Swapping Side Chains on a Nanobody Against a Phage Tail Protein

Our target is a phage tail protein from Pseudomonadota, or possibly one domain of it: MKVEKRTIDALADSLAFHAYHFPGTTCTVAIAVMPDGFVAGTGKSACIDPAQFNSDTGYDIAVENARTDAVNRLWEMEGYRLKQAAKQNTL

Our starting nanobody, numbered sequentially like the target, is: QVQLVESGGGLVQAGDSLRLSCAASGRTFSIYPMGWFRQAPGKERERVASISITGSRTDYADSVKGRFTISRDNAKRTLYLQMNTLKPEDTAVYYCAARSFSGRTYWGQGTQVTVSS

Computed backbone of the complex, before any changes:
Amino acid sequence: MKVEKRTIDALADSLAFHAYHFPGTTCTVAIAVMPDGFVAGTGKSACIDPAQFNSDTGYDIAVENARTDAVNRLWEMEGYRLKQAAKQNTL
Amino acid sequence: QVQLVESGGGLVQAGDSLRLSCAASGRTFSIYPMGWFRQAPGKERERVASISITGSRTDYADSVKGRFTISRDNAKRTLYLQMNTLKPEDTAVYYCAARSFSGRTYWGQGTQVTVSS
Repeated sequence: MKVEKRTIDALADSLAFHAYHFPGTTCTVAIAVMPDGFVAGTGKSACIDPAQFNSDTGYDIAVENARTDAVNRLWEMEGYRLKQAAKQNTL
Repeated sequence: QVQLVESGGGLVQAGDSLRLSCAASGRTFSIYPMGWFRQAPGKERERVASISITGSRTDYADSVKGRFTISRDNAKRTLYLQMNTLKPEDTAVYYCAARSFSGRTYWGQGTQVTVSS
């Protein structure tokens, strides 16, 4: 019994993203949200050199990090679900 | 932030097949929904096909359903369009497109496909 990639891909494709740039900083934070409102992941971007800051880049990096976090968490959650299902079938 | 370069166009006969490729550079390819568009002379640009970030969901214009297949290889940062049973009305410049989270659409330069009868 193993986690199927196509299951995770379908869940990942369902994610919605919301991001916010904190005024006065180079920090943008994003969340990745399942259709039911569950927050599956979070991510941020920040630029050490303020002169390198670009808001569009900040949004895209924060979203990329939130998506990566969500995908890792989805793998973990589906893995745990399968472990619990296998325990219920041990007999 | 992302650059898109199409290739694989050319002159073919009706009924032939072609495979278009779109190489992406810059930002991570895997965060962008992508698609193929085409524009024939004197006509407006039209959507041909679109594909989700993971590739698990696709959509096609009615005029190409069953003949064209969109796919992506995120490890190679490449988008593909397999075009089978080509018709003269498929003659157009084909463009690769990607849409960022910030709402910006990135376009390639286009590749010419010409289908002779």

Every structure and binding effect here is a computational prediction, not a measurement.

We begin with T54R, in the binder's CDR2, and this mutant ranks worse. Thr54 lies against Asp9 and Asp13 on a target helix, hydrogen bonding to Asp13 through both backbone and side chain. Arginine might seem a natural partner for those acids, but the mutant cannot be docked reliably. Perhaps the long cation sits badly so near the target's Arg67.

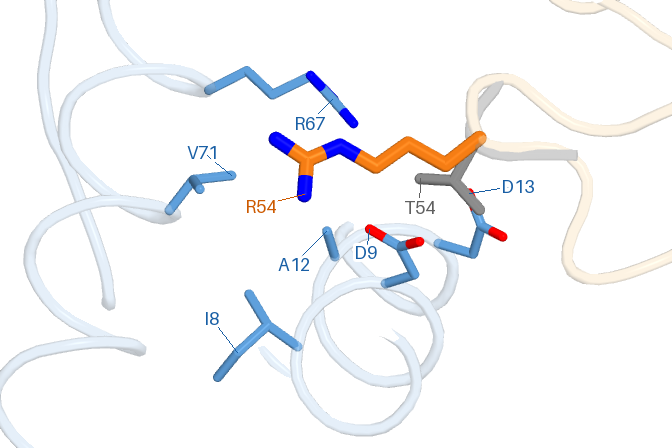
T54R near the target's Asp9, Asp13 and Arg67, with the old side chain gray, the new one orange and target residues blue. Each close-up shows one of several predicted models, with close polar atoms joined by dashes; the text follows the consensus of the predictions, so the two can differ.

Next is S102N, in CDR3, which leaves the ranking about level. Serine touches the target's Asp56, while asparagine finds no lasting partner. The binder's Thr28 and Ile31 gain contacts, but its Phe101 loses some, so the changes may cancel.

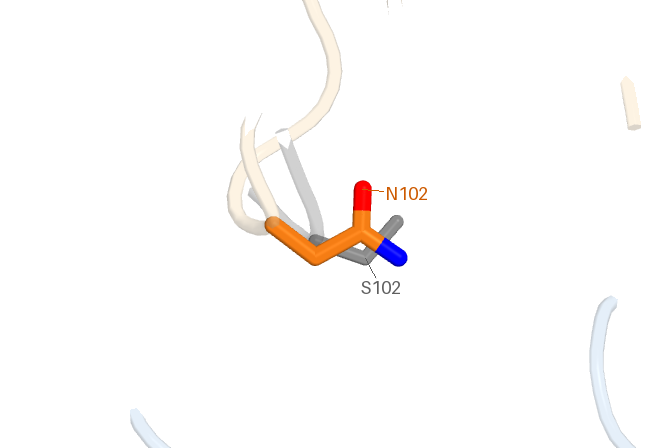
S102N, with no target residue close enough to be drawn.

With I31T/S100D, predicted affinity falls sharply. Ile31, in CDR1, rests on the target's Glu64, and Ser100, in CDR3, grazes its Asp60. The mutant has no dependable pose. Placing one acid beside another could be the cost, but so could shrinking the isoleucine.

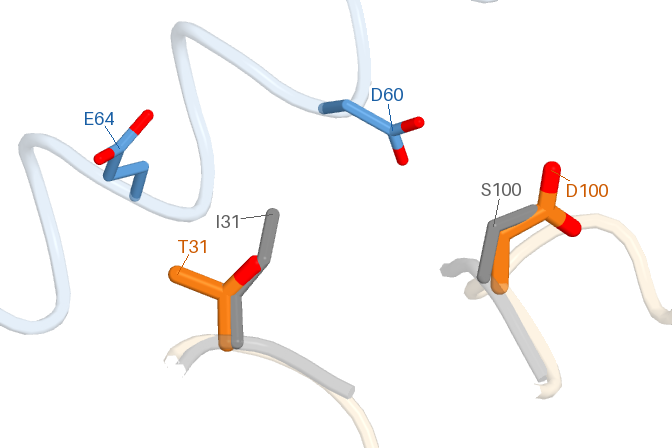
I31T/S100D with the target's Asp60 and Glu64.

S56Y, in CDR2, makes little predicted difference. Serine's hydrogen bond to the target's Asp13 goes, and the tyrosine lies against the target's Arg6, Asp9 and Ala10. It looks like an even trade of a polar bond for surface contact.

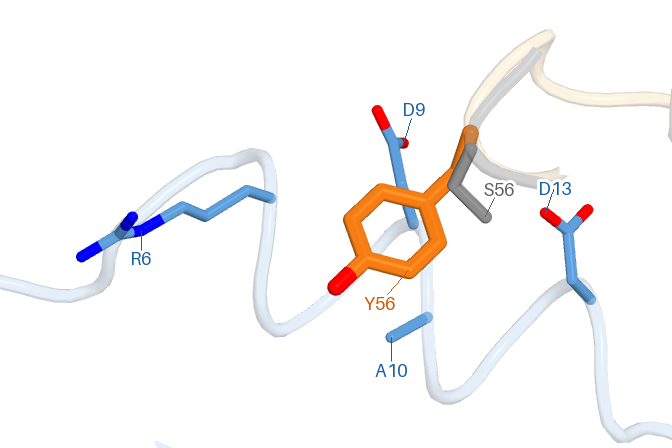
S56Y with the target's Arg6, Asp9, Ala10 and Asp13.

Now take Y32E/S56T, a large predicted loss. Tyr32, in CDR1, brushes the target's Asp60, and Ser56 bonds to its Asp13. We get no trustworthy structure for the mutant. Since position 56 has just accepted a ring, I suspect repulsion between the new glutamate and Asp60, though the swaps are not separated.

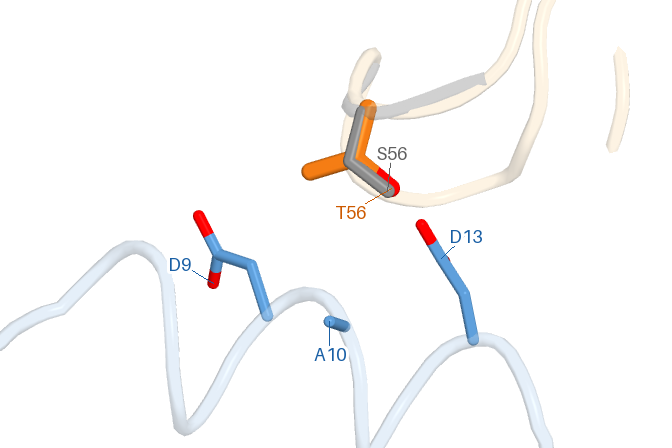
S56T with the target's Asp9, Ala10 and Asp13.

S102P ranks lower. The serine's contact with the target's Asp56 gives way to an uncertain pose. Proline restricts the backbone, which may disturb CDR3 right beside the binder's Phe101.

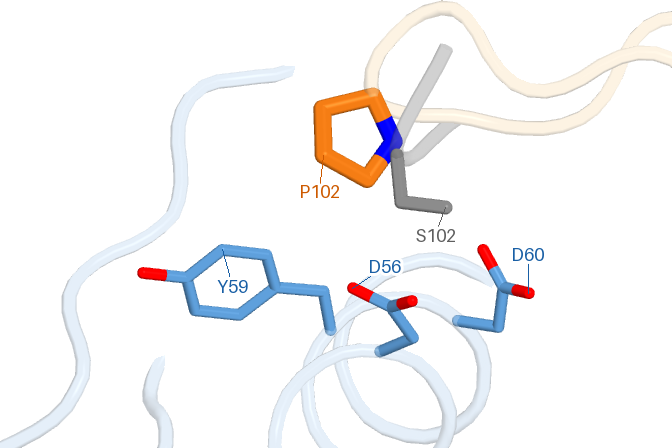
S102P with the target's Asp56, Tyr59 and Asp60.

At the same position, S102R ranks better and becomes the running best. Where serine touches the target's Asp56, arginine lies against its Tyr59. The binder's Thr28 also gains the target's Asp60 and Ile61, and Ile31 gains its Val63. A long, positive side chain plausibly suits an aromatic ring in acidic surroundings, although no salt bridge from it appears.

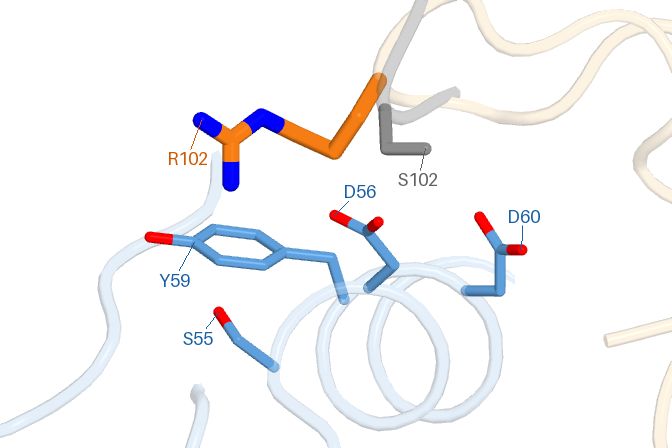
S102R with the target's Asp56, Tyr59 and Asp60.

On that background, T28K/T54N is far inferior by the score. Thr28, in CDR1, lies across the target's Asp60, Ile61 and Glu64, while Thr54 bonds to its Asp13. Both anchors change at once, and without a reliable pose we cannot say which matters.

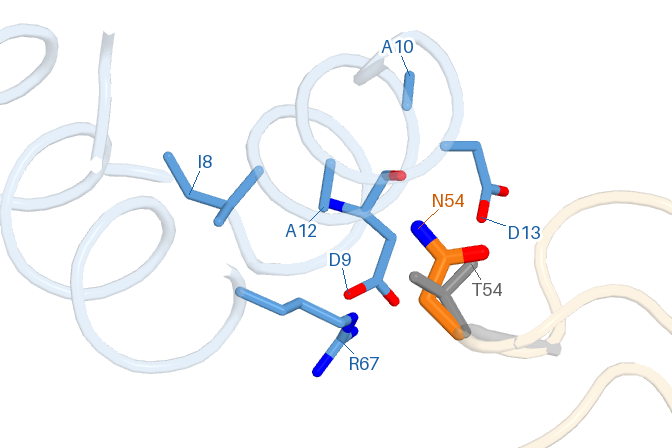
T54N with the target's Asp9, Ala12, Asp13 and Arg67.

T54H/R57K, both in CDR2, brings a large predicted gain, and we carry both swaps forward. Histidine gives up threonine's side-chain bond to the target's Asp13, but bonds to it through the backbone, keeps Asp9 and adds Ala12 and Arg67. Its compact ring thus spans two target helices. Lys57 meets Asp13 more lightly than arginine does. In CDR1, Ser30 and Ile31 make new contacts with the target's Glu64, while Arg27 and Thr28 lose some of theirs. The histidine offers the likelier explanation, but this pair cannot establish that.

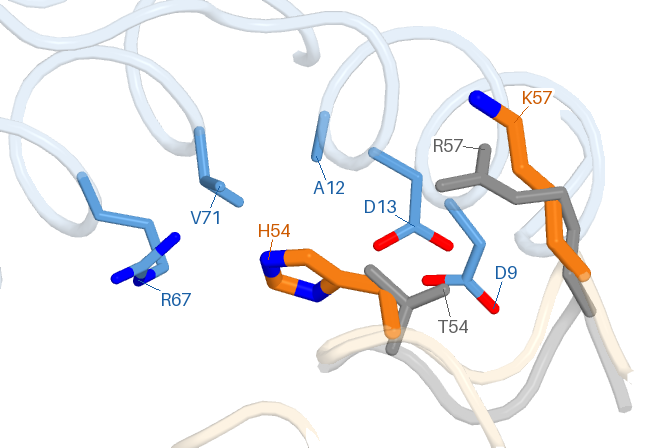
T54H/R57K with the target's Asp9, Ala12, Asp13 and Arg67.

H54K/S100Y ranks much lower. It removes the histidine between the target's Asp13 and Arg67 and puts a bulky ring where Ser100 skims Asp60. No convincing complex emerges. Lysine may share arginine's difficulty at position 54, or the tyrosine may crowd CDR3.

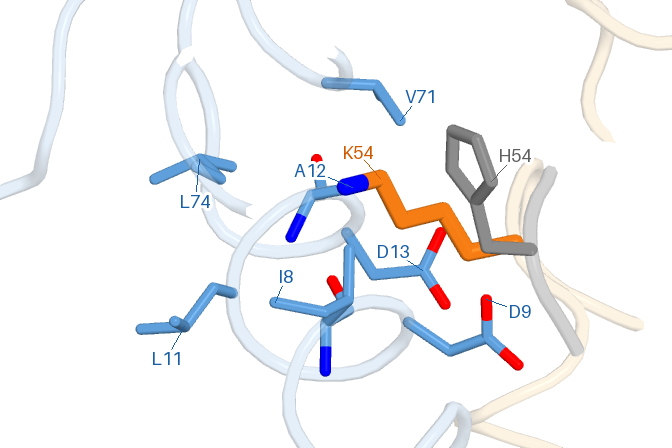
H54K with the target's Asp9, Ala12, Asp13 and Val71.

For F101R, predicted affinity drops steeply. Phe101, in CDR3, nestles among Phe17 and Ala19 on a target strand and Tyr59 and Val63 on a helix, while its backbone bonds to the target's Asp60. Arginine only grazes Phe17 and Tyr59, and several CDR1 contacts go too. We can infer that this hydrophobic patch favors a nonpolar ring over a charge, however acidic the nearby surface.

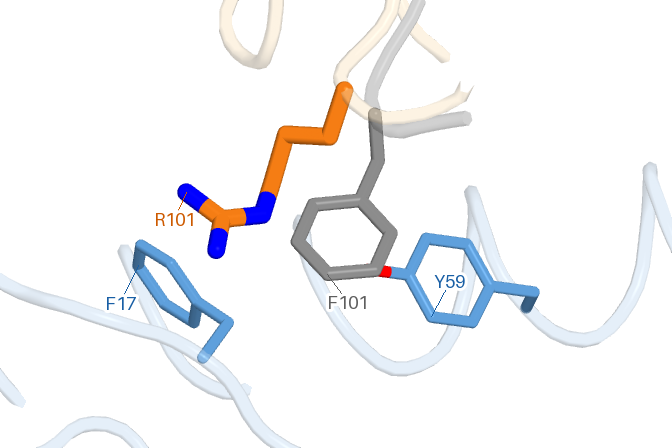
F101R with the target's Phe17 and Tyr59.

Y32E/S100R is much inferior by the score. In the running best, Tyr32 packs against the target's Asp60 and hydrogen bonds to it, with Ser100 at that residue's edge. The mutant's placement is unresolved. Glutamate would trade a hydrogen-bond donor for a repelling charge, though the arginine could also contribute.

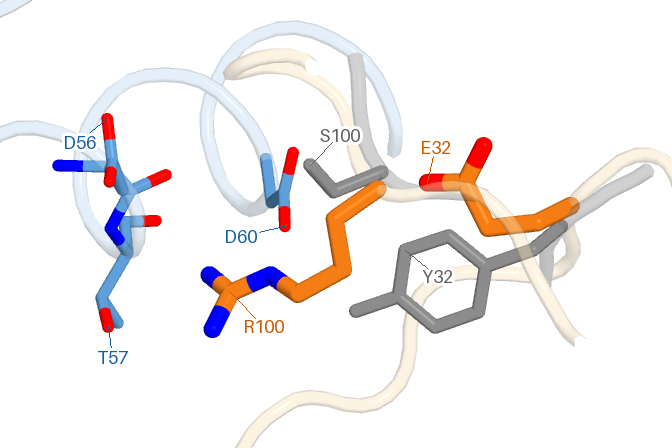
Y32E/S100R with the target's Asp56, Thr57 and Asp60.

Then comes S56I/F101W, which ranks far worse. Isoleucine loses serine's side-chain bond to the target's Asp13 but keeps the backbone bond and reaches Arg6. Tryptophan holds the target's Phe17 and Val63 but loses Ala19, Tyr59 and the bond to Asp60. CDR2 sheds other contacts, and a new salt bridge from the binder's Arg104 to the target's Asp56 does not compensate. The larger ring may fit poorly, but it is not tested alone.

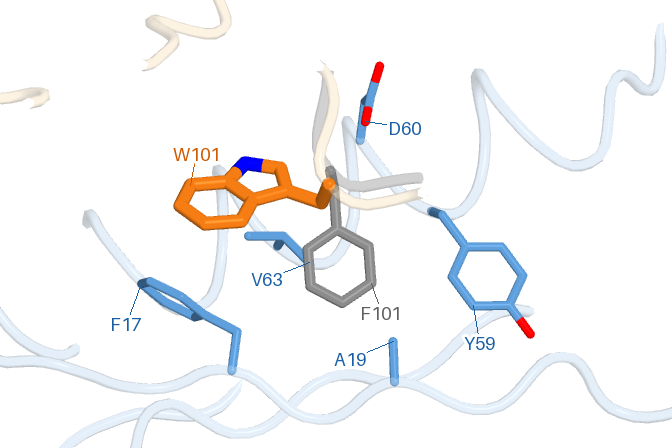
F101W with the target's Phe17, Ala19, Tyr59, Asp60 and Val63.

With S30V/I31L, in CDR1, predicted affinity rises, and the pair joins the running best. Serine touches only the target's Glu64, whereas valine also covers Asp60 and Ile61. Leucine keeps isoleucine's backbone bond to Glu64 and its contact with the target's Arg67. The visible difference is therefore at position 30, where a small hydrophobic side chain may fit the helix face more fully.

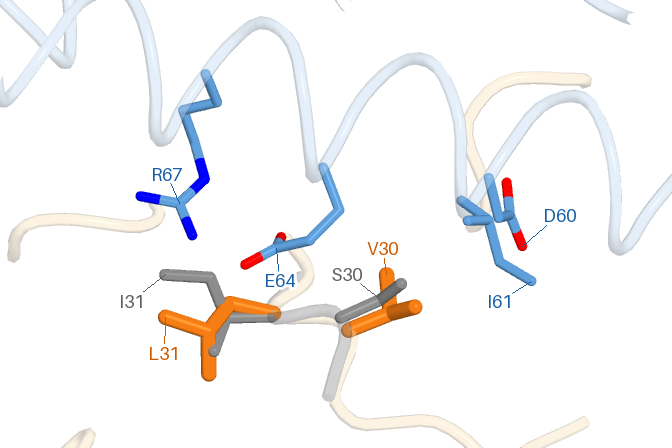
S30V/I31L with the target's Asp60, Ile61, Glu64 and Arg67.

G55T/S100H gives a heavy predicted loss. Gly55, in CDR2, bonds to the target's Asp13 through its backbone, and Ser100 lies just within reach of its Asp60. The mutant has no settled pose. The turn may need glycine's flexibility, or position 100 may lack room, since every mutant enlarging it has fared badly, always alongside another swap.

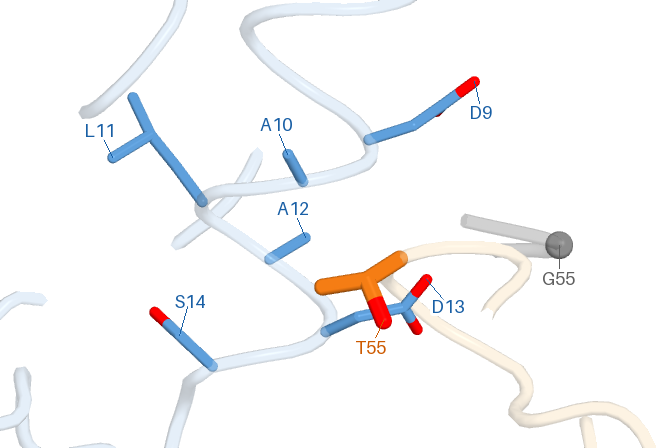
G55T with the target's Asp9, Ala10, Asp13 and Ser14.

L31Y/Y106N also ranks far lower. Leu31 sits against the target's Glu64 and Arg67, while Tyr106, in CDR3, hardly reaches its Asp60. With no credible pose, the contacts cannot tell us why. Tyrosine might be too large at position 31, or needed at 106 to support the loop.

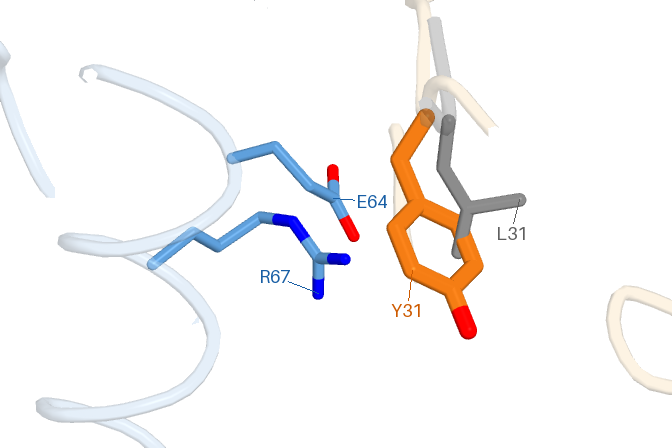
L31Y with the target's Glu64 and Arg67.

V30S/H54S is a large predicted loss. Ser30 hydrogen bonds to the target's Glu64 but gives up valine's coverage of Asp60 and Ile61. Ser54 bonds to the target's Asp13 but loses Ala12 and Arg67, which histidine both touches and hydrogen bonds in the running best. The binder's Leu31 and Ile53 lose backbone bonds too. New hydroxyl bonds apparently cannot replace that fit.

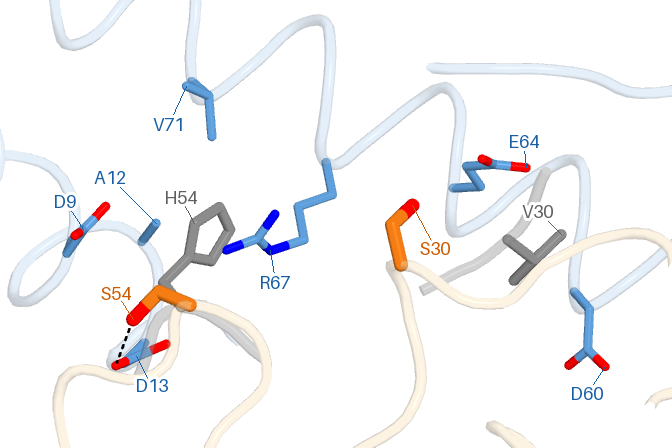
V30S/H54S with the target's Asp9, Asp13, Asp60, Glu64 and Arg67.

H54S alone ranks worse, though less severely. Serine keeps the target's Asp9 and the backbone bond to Asp13, but loses Ala12 and Arg67, and the binder's Leu31 also leaves Arg67. This isolates a contribution from the histidine, and the deeper fall of the double mutant suggests that Val30 contributes as well.

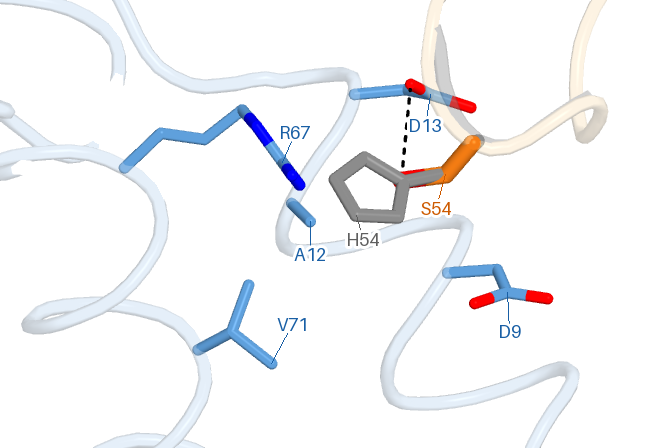
H54S with the target's Asp9, Ala12, Asp13 and Arg67.

With S56A, predicted affinity is essentially unchanged, so we keep serine. Alanine loses the side-chain bond to the target's Asp13, retains the backbone bond and touches Asp9, Ala10 and Asp13. As the tyrosine mutant also suggests, serine's own hydroxyl seems dispensable.

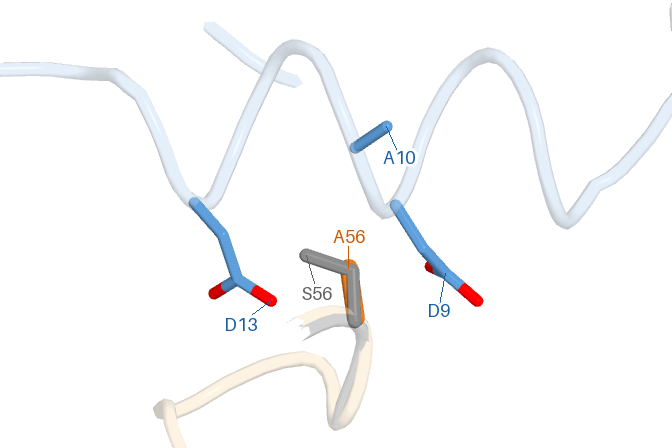
S56A with the target's Asp9, Ala10 and Asp13.

The best design overall carries S30V/I31L/T54H/R57K/S102R. It ranks far better than the start, and its interface is predicted with confidence.

Its sequence is: QVQLVESGGGLVQAGDSLRLSCAASGRTFVLYPMGWFRQAPGKERERVASISIHGSKTDYADSVKGRFTISRDNAKRTLYLQMNTLKPEDTAVYYCAARSFRGRTYWGQGTQVTVSS

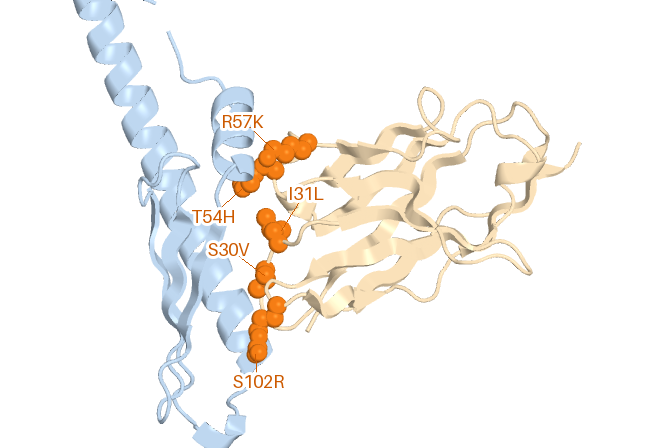
The final complex, with the target pale blue, the binder pale orange and side chains that differ from the start as orange spheres.

So what does this target want? The predictions favor a CDR2 that wraps the target's Asp13 in hydrogen bonds, many from the backbone of binder residues 53 to 56. They favor histidine at binder position 54, reaching across to the target's Arg67, over small serine or long arginine. Position 56 is more forgiving, accepting serine, alanine or tyrosine.

In CDR3, they favor phenylalanine at 101, against the target's Phe17, Ala19, Tyr59 and Val63, and arginine at 102, beside Tyr59. In CDR1, they favor aliphatic side chains at 30 and 31 along the helix from the target's Asp60 to Arg67, with the binder's Tyr32 bonding to Asp60.

They argue against arginine at 54 or 101 and proline at 102. Less certainly, because these swaps come only in pairs, they discourage an acid at 32, tryptophan at 101, and anything larger at 55 or 100. The site is rich in acids, yet in these predictions positive charge helps only in the right place, and close fit seems to matter more.